Mutational analysis of a minibinder against a Haloferax twin-arginine translocation signal domain-containing protein

The site on this Haloferax twin-arginine translocation signal domain-containing protein poses a mixed chemical problem. Its strands and loops intersperse glutamates, which are costly to bury without polar partners, with hydrophobic side chains and glycines, which leave the backbone exposed. A 65-residue minibinder has to accommodate all of these. All structures and binding outcomes here come from computed models of the complex, not from measurement.

Target: MNERMDNQRSRRSFLKRSAVATAGISGLSIGMIGSSAAASTKYYVVYKSQKGSGINKKSKLQARVEWDVKDGILTYAEYSLSGNAGGVGEEFNGITYETESGGVGEGYYTVYAEGDYYGFQGSAGDYKHTIEVQVQDDGSSHANTSHRTVKVDEGTR

Starting binder: RRRLYYDPEIVRLPLPDDGGYYEAYYAYYYRDGRRYYYYYYYEYRLNRRGRPVLVYARTRLLRVQ

Folding the sequences together gives this model.
């Protein structure tokens, strides 16, 4: 059993068709058109951890979470992560850790991520953003972040 | 703690702007006799040292009949 994803990333893959087909598996289910029209509520929220002050560009790590609920149970869960560096001479060195818990079949979904940054201050100029977002079957959400927490957007989709 | 089974094939293609590449693949696990899928999509770009870094990640969790 291979627990590390790095080995999987280097292989040639018929998954370029399966990656489209994975989204299409949800769409290829004959009953899915009818079930997608039924009673589920489709939510989203966007949070970020934001660092910086004044008029200068601020660094951020941002998480969007989408989830669908039917009868108190999540039927869909997705997250996406992105980040930006702060001002001149600063760098975003990527998302370096991500994990999640709960999700489909549960009443909640939690996403946690970290990103690495190069900035003007801090030990050796390096620092992190961390973000944790939890969403609930009632449409509510909460976030914990390493820097200023900003709820960027929320709603139904 | 879930036991994941990874599909051995991984898509890796240039991003449309040719500034990096993406990888996409999925894994699955079983719970209560049902199969659930993780779909992973990752975009990489070079940092100032020429090293690929993950700049965008998307993970989707689905149950498939």
């Amino acid at each position: 059993m291979n627990e590390r994803m790095d080995n999987q990333r280097s292989r040639r893959s018929f998954l370029k068709r399966s990656a489209v087909a994975t989204a299409g598996i949800s769409g290829l289910s004959i009953g899915m058109i009818g079930s997608s029209a039924a009673a589920s509520t489709k939510y989203y929220v966007v949070y970020k951890s934001q660092k910086g002050s004044g008029i200068n560009k601020k660094s951020k790590l941002q998480a969007r979470v989408e989830w669908d609920v039917k009868d108190g149970i999540l039927t869909y869960a997705e997250y996406s992560l992105s980040g930006n560096a702060g001002g001149v001479g600063e760098e975003f060195n990527g998302i370096t850790y991500e994990t999640e818990s709960g999700g489909v079949g549960e009443g909640y979904y939690t996403v946690y991520a970290e990103g690495d940054y190069y900035g003007f201050q801090g030990s050796a100029g390096d620092y992190k953003h961390t973000i944790e977002v939890q969403v609930q079957d009632d449409g509510s959400s909460h976030a914990n972040t390493s820097h200023r927490t900003v709820k960027v957007d929320e709603g139904t989709r | 703690r879930r036991r994941l089974y990874y599909d051995p094939e991984i898509v890796r293609l240039p991003l449309p702007d040719d500034g990096g590449y993406y990888e996409a693949y999925y894994a699955y696990y079983y719970r209560d006799g049902r199969r659930y899928y993780y779909y992973y999509y990752y975009e990489y770009r070079l940092n100032r040292r020429g090293r690929p870094v993950l700049v965008y990640a998307r993970t989707r969790l689905l149950r498939v009949q």

The starting binder lays its fourth strand along the target, making backbone hydrogen bonds to target Ala77, Tyr79, Leu81 and Ile95. Each mutant is made from the best design so far and compared with it. Mutations are always in the binder.

1. Tyrosine 6 to lysine is paired with leucine 62 to isoleucine. Tyr6 grazes target Gln8, and Leu62 rests against target Tyr76. The mutant underperforms the starting design in silico. Lys6 has no stable partner, Ile62 only brushes target Phe14, and binder Tyr38 loses target Glu100 as the pose moves. Weaker packing around Tyr76 and Glu100 may contribute.

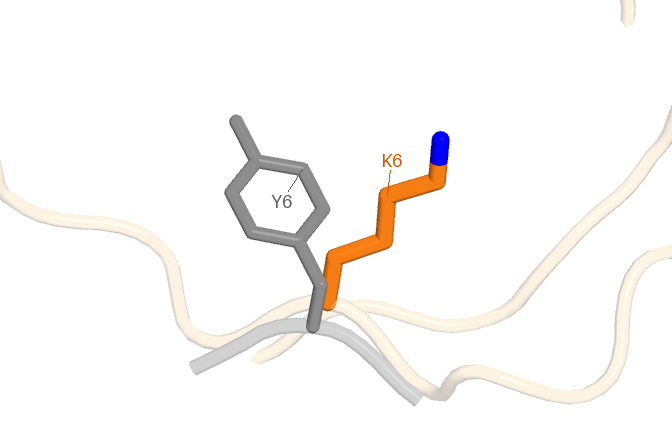
Tyrosine 6 to lysine, with no target residue near enough to draw; close-ups show old side chains in gray, new ones in orange and target residues in blue. Dashes in these pictures mark polar contacts in a single prediction; some don't hold up in repeat predictions, and the text doesn't count them.

2. This mutant combines arginine 3 to isoleucine, tyrosine 42 to aspartate, tyrosine 44 to aspartate and arginine 48 to leucine. Arg3 and Tyr44 lack steady contacts, Tyr42 touches target Arg9, and Arg48 forms a salt bridge with target Glu91 beside Tyr118. It underperforms severely in silico, with no reliable pose. Removing positive charge while adding carboxylates plausibly suits an acidic site poorly.

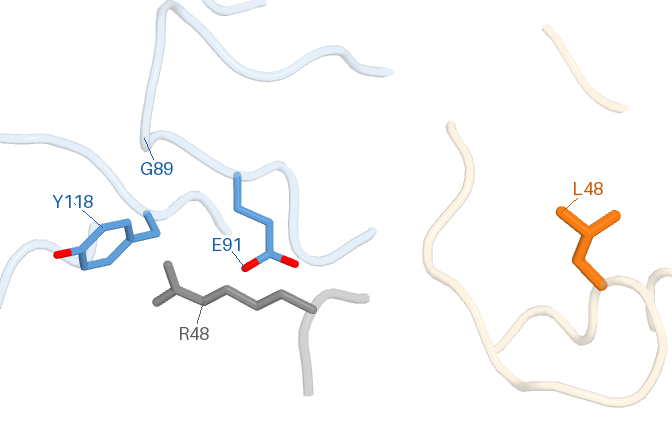
Arginine 48 to leucine, overlaid on the earlier pose beside target Gly89, Glu91 and Tyr118.

3. The mutations are tyrosine 6 to alanine, isoleucine 10 to proline and alanine 57 to arginine. Tyr6 and Ile10 skim the target's N-terminal region, while Ala57 pairs its backbone with target Leu81 and packs against it. In silico, the mutant underperforms by a wide margin. Its placement is uncertain; a long, charged side chain at position 57 could disturb the strand pairing.

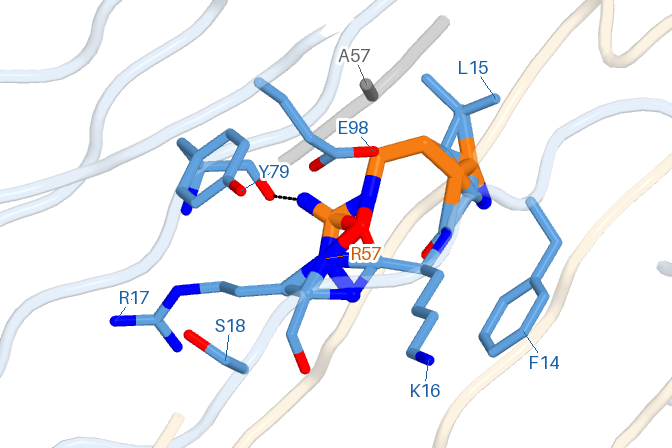
Alanine 57 to arginine, near target Phe14 through Ser18, Tyr79 and Glu98.

4. Alanine 24 to phenylalanine and tyrosine 40 to leucine alter residues without steady contacts, while asparagine 47 to lysine replaces a hydrogen-bond partner of target Asn93. Performance in silico is about level, and the starting design is retained. Lys47 preserves the Asn93 bond and the other two stay unengaged, which may explain the tolerance, although the salt bridge from binder Arg31 to target Glu106 disappears.

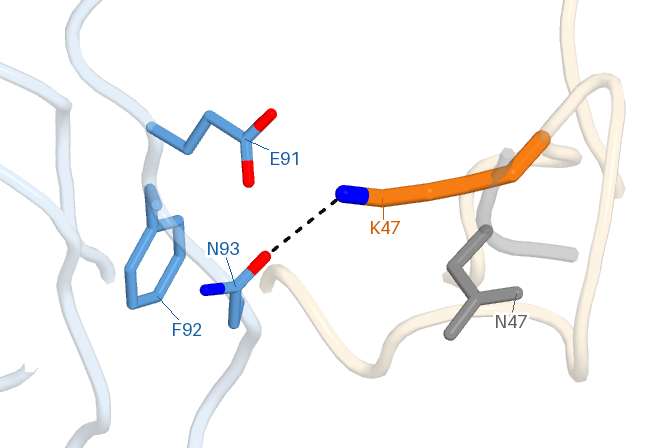
Asparagine 47 to lysine, beside target Glu91, Phe92 and Asn93.

5. Leucine 4 to glutamate, leucine 54 to tyrosine and valine 64 to histidine come together. Only Leu54 engages the target consistently, through backbone bonding and packing with Ile95. The mutant underperforms heavily in silico. No dependable complex emerges, so a poor fit of the bulkier ring beside Ile95 is only a possibility.

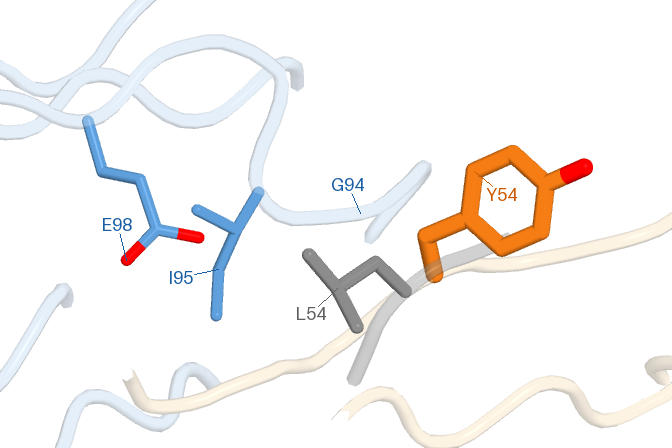
Leucine 54 to tyrosine, overlaid on the earlier pose beside target Gly94, Ile95 and Glu98.

6. Leucine 54 to tyrosine, beside target Ile95, now accompanies arginine 31 to histidine and valine 64 to alanine. Arg31 reaches target Glu106 and the Val104 backbone; Val64 has no steady contact. This combination also underperforms greatly in silico and lacks a credible pose. Suspicion falls on the recurring Tyr54, though histidine is also a short, mostly neutral substitute for Arg31.

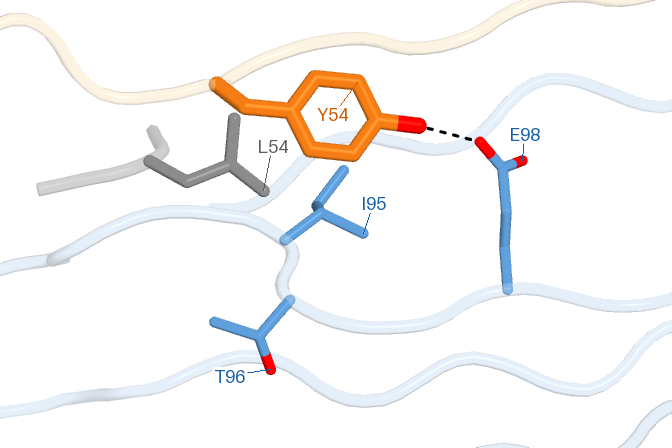
Leucine 54 to tyrosine, near target Ile95, Thr96 and Glu98.

7. Glutamate 9 to aspartate and isoleucine 10 to proline change a loop in which Glu9 brushes target Phe14 and Ile10 brushes target Arg12 and Ser13. The mutant outperforms the starting design in silico, and both mutations are carried forward. Asp9 has no lasting contact, while Pro10 packs against Phe14. Proline may stiffen the loop and offer the aromatic ring a compact nonpolar surface.

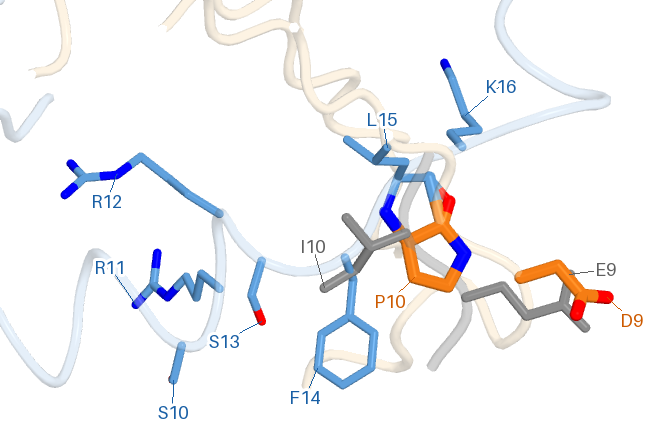
Glutamate 9 to aspartate and isoleucine 10 to proline, near target Ser10 through Lys16.

8. The changes are leucine 13 to arginine, tyrosine 39 to glutamate, threonine 59 to serine and leucine 61 to isoleucine. Leu13 and Tyr39 lack steady partners. Thr59 contacts target Tyr79 through backbone and side chain, and Leu61 pairs with target Ala77 and touches Val104. The result underperforms in silico. Ser59 keeps its backbone bond and packing but loses the additional hydrogen bond, and Ile61 loses Ala77, suggesting that the strand's end loosens.

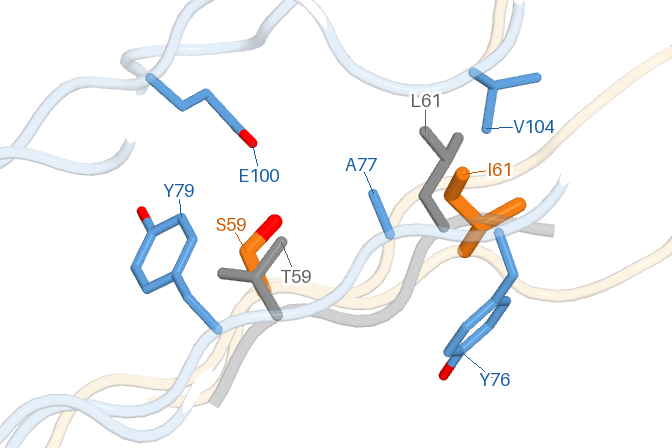
Threonine 59 to serine and leucine 61 to isoleucine, near target Tyr76, Ala77, Tyr79, Glu100 and Val104.

9. Proline 8 to serine is combined with alanine 24 to threonine. Pro8 has no steady contact, and Ala24 lightly touches target Phe14 and Leu15. In silico, the pair underperforms the best design so far. Ser8 grazes target Ala19 and Thr22, Thr24 disengages, and binder Asn47 releases target Asn93. Contacts also form elsewhere, leaving the cause unclear.

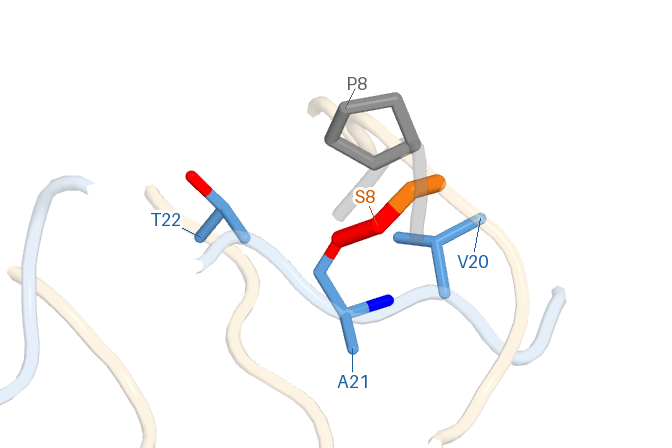
Proline 8 to serine, near target Val20, Ala21 and Thr22.

10. Proline 8 to serine, at a position without steady contacts, is joined by threonine 59 to serine, opposite target Tyr79. This mutant underperforms sharply in silico. Ser59 again gives up the additional hydrogen bond, while binder Tyr38, Arg58 and Leu62 lose interactions with target Glu100, Glu78 and Tyr76, respectively. The shifted pose, with its scattered losses, may matter more than either side chain.

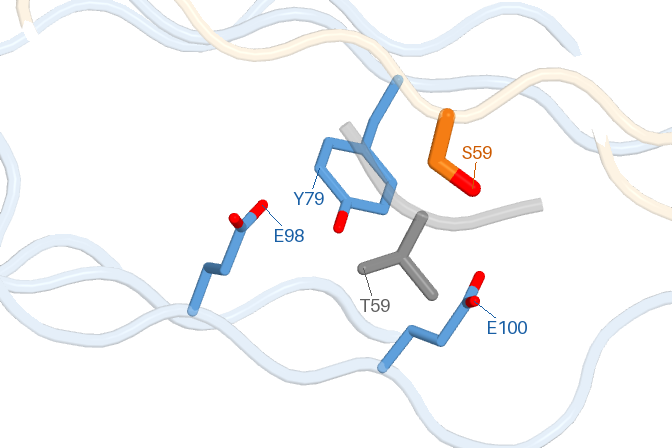
Threonine 59 to serine, near target Tyr79, Glu98 and Glu100.

11. Tyrosine 6 to proline is tested with proline 8 to serine and alanine 24 to threonine. Tyr6 currently lies against target Arg11, Pro8 is unengaged, and Ala24 skims target Phe14 and Leu15. The trio underperforms in silico. None of the new residues holds a contact, and the Tyr38 bond to target Glu100 and Leu62 packing on target Tyr76 lapse. Mutant 9 fares similarly, so Pro6 appears to add little.

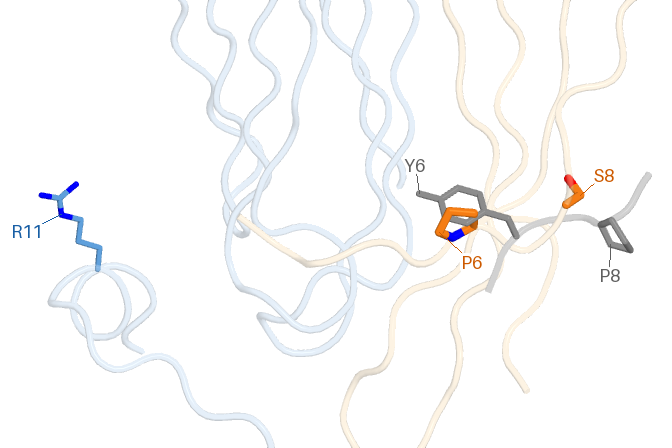
Tyrosine 6 to proline and proline 8 to serine, near target Arg11.

12. Alanine 24 to threonine accompanies tyrosine 38 to glutamine. Ala24 grazes target Phe14 and Leu15, and Tyr38 both hydrogen-bonds to and packs against target Glu100. The mutant underperforms markedly in silico. Gln38 retains the bond without the packing, and Thr24 has no steady partner. Thr24 has now appeared in three weaker mutants, but never alone, so its role remains uncertain.

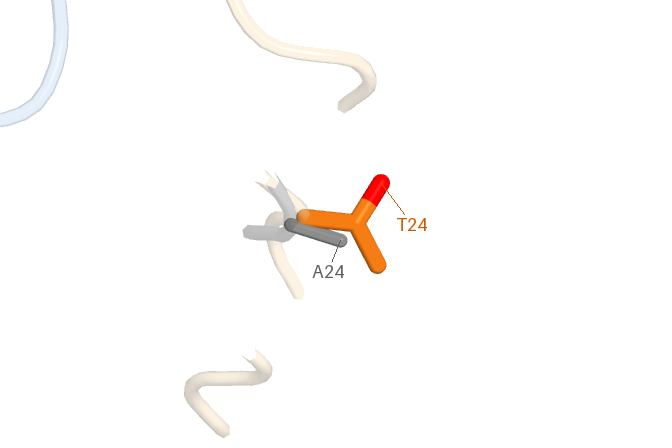
Alanine 24 to threonine, with no target residue near enough to draw.

13. This mutant carries proline 8 to serine, tyrosine 38 to glutamine and leucine 61 to phenylalanine. Pro8 is unengaged, Tyr38 contacts target Glu100, and Leu61 contacts target Ala77 and Val104. It outperforms the best design so far in silico, and all three mutations are kept. Phe61 preserves the leucine's contacts and reaches target Tyr76, which binder Leu62 releases. Gln38 still bonds to Glu100, and binder Arg2 gains a salt bridge to it. Since Ser8 and Gln38 also occur in weaker mutants, an aromatic ring spanning Tyr76 and Val104 is an attractive, though unisolated, explanation.

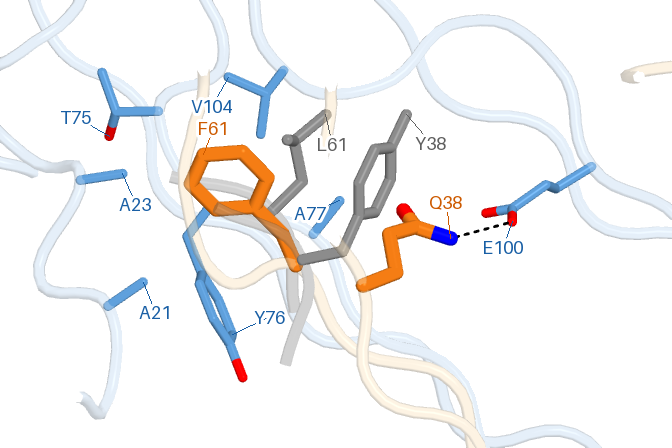
Leucine 61 to phenylalanine and tyrosine 38 to glutamine, near target Tyr76, Ala77, Glu100 and Val104.

14. Tyrosine 6 to phenylalanine, tyrosine 28 to arginine, leucine 54 to glutamine and phenylalanine 61 to leucine are introduced together. Tyr6 skims target Asn7 and Arg9, Tyr28 has no steady partner, Leu54 contacts target Ile95, and Phe61 spans target Tyr76 and Val104. In silico, the mutant underperforms substantially. Phe6 gains packing in the target's N-terminal region, and Gln54 trades Ile95 packing for a bond to target Glu98. Leu61 keeps only its backbone bond, consistent with the ring being valuable.

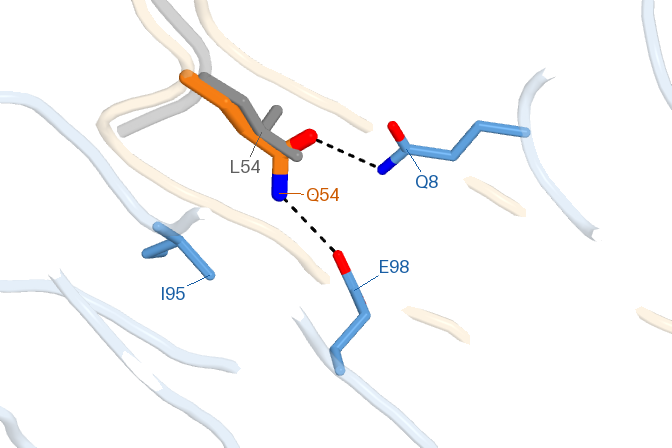
Leucine 54 to glutamine, near target Gln8, Ile95 and Glu98.

15. Arginine 31 to phenylalanine is paired with tyrosine 42 to glycine. Arg31 bonds to the target backbone at Gly102 and Val104 and forms a salt bridge with Glu106; Tyr42 brushes target Glu98. The pair underperforms strongly in silico. Phe31 lies against Glu106 but can supply neither charge nor side-chain hydrogen bonds. Gly42 makes no steady contact and may also destabilize its strand.

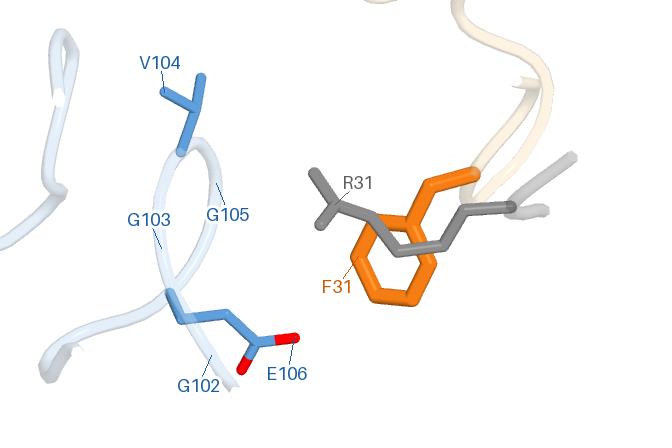
Arginine 31 to phenylalanine, beside the target loop from Gly102 to Glu106.

16. Tyrosine 36 to histidine, tyrosine 56 to phenylalanine and arginine 60 to phenylalanine alter residues resting on target Val104, Ser80 and Glu78, respectively. The mutant underperforms by a large margin in silico. Both phenylalanines maintain their packing, but His36 leaves Val104 and binder Phe61 leaves target Tyr76. Reduced nonpolar cover and lost positive charge beside Glu78 are plausible causes.

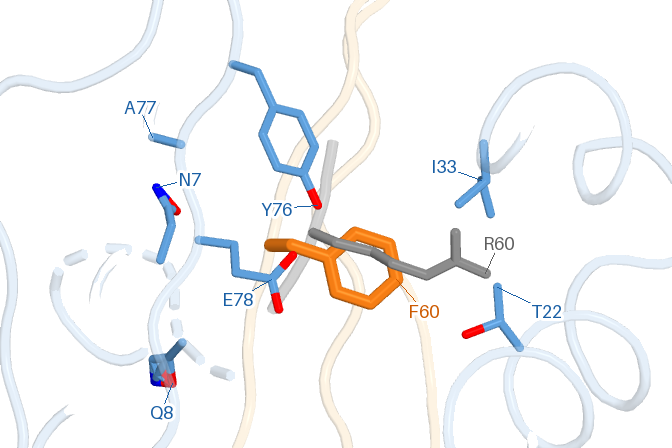
Arginine 60 to phenylalanine, near target residues including Tyr76, Ala77 and Glu78.

17. The mutations are tyrosine 6 to proline, leucine 13 to arginine, leucine 54 to proline and threonine 59 to serine. Tyr6 grazes target Asn7 and Arg9, Leu13 is unengaged, and Leu54 and Thr59 pair with target Ile95 and Tyr79. This mutant outperforms the best design so far in silico, and all four mutations are retained. Pro6 and Arg13 have no steady contacts. Pro54 and Ser59 keep their backbone bonds but shed Ile95 packing and the additional Tyr79 bond, while binder Tyr40 gains a bond to target Glu100. Proline may preorganize the backbone at position 54, but the contacts do not clearly explain the gain.

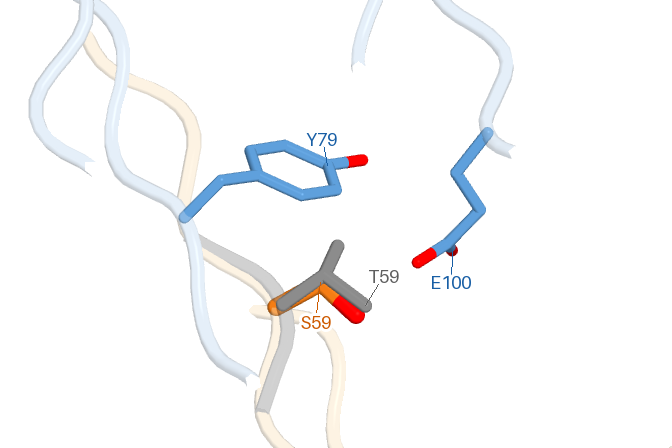
Threonine 59 to serine, near target Tyr79 and Glu100.

Mutant 17 is the best design overall. It carries the mutations from mutants 7, 13 and 17, has a confidently predicted interface, and far outperforms the starting design in silico.

Final binder: RRRLYPDSDPVRRPLPDDGGYYEAYYAYYYRDGRRYYQYYYYEYRLNRRGRPVPVYARSRFLRVQ

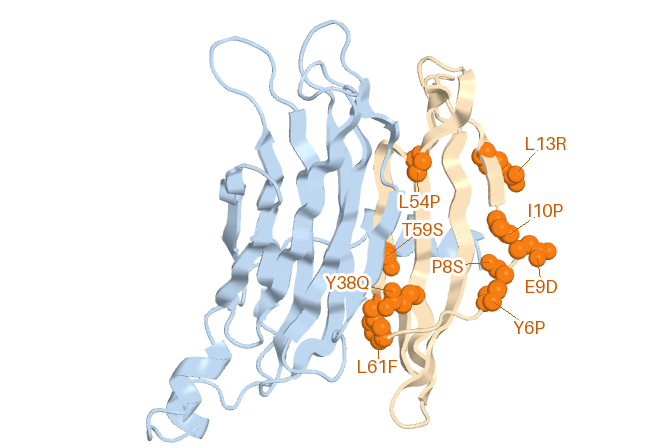
The final complex, with the target in pale blue, the binder in pale orange and side chains that differ from the start as orange spheres.

The predictions favor a binder whose positions 54, 57, 59 and 61 pair by backbone with target Ile95, Leu81, Tyr79 and Ala77. The preferred design has compact side chains at the first three (proline, alanine and serine) and an aromatic ring at 61, which joins binder Tyr36 in covering target Val104 and also reaches Tyr76. Binder Val53, Val55 and Tyr56 add packing along the strand.

Around this strand, the models favor cationic and hydrogen-bonding partners for the target's glutamates: Arg31 for Glu106, Arg58 and Arg60 near Glu78, Arg48 near Glu91, Tyr42 for Glu98, and Arg2, Gln38 and Tyr40 for Glu100. Position 47 accepts asparagine or lysine opposite target Asn93.

The predictions disfavor combinations that remove Arg31, Arg48 or Arg60, add acidic residues to the third strand, place tyrosine or glutamine at 54 or arginine at 57, or uncover target Tyr76 and Val104. Because no mutation is tested alone, and Ser8, Gln38 and Ser59 appear in both improved and much weaker mutants, these preferences are best treated as dependent on the surrounding sequence.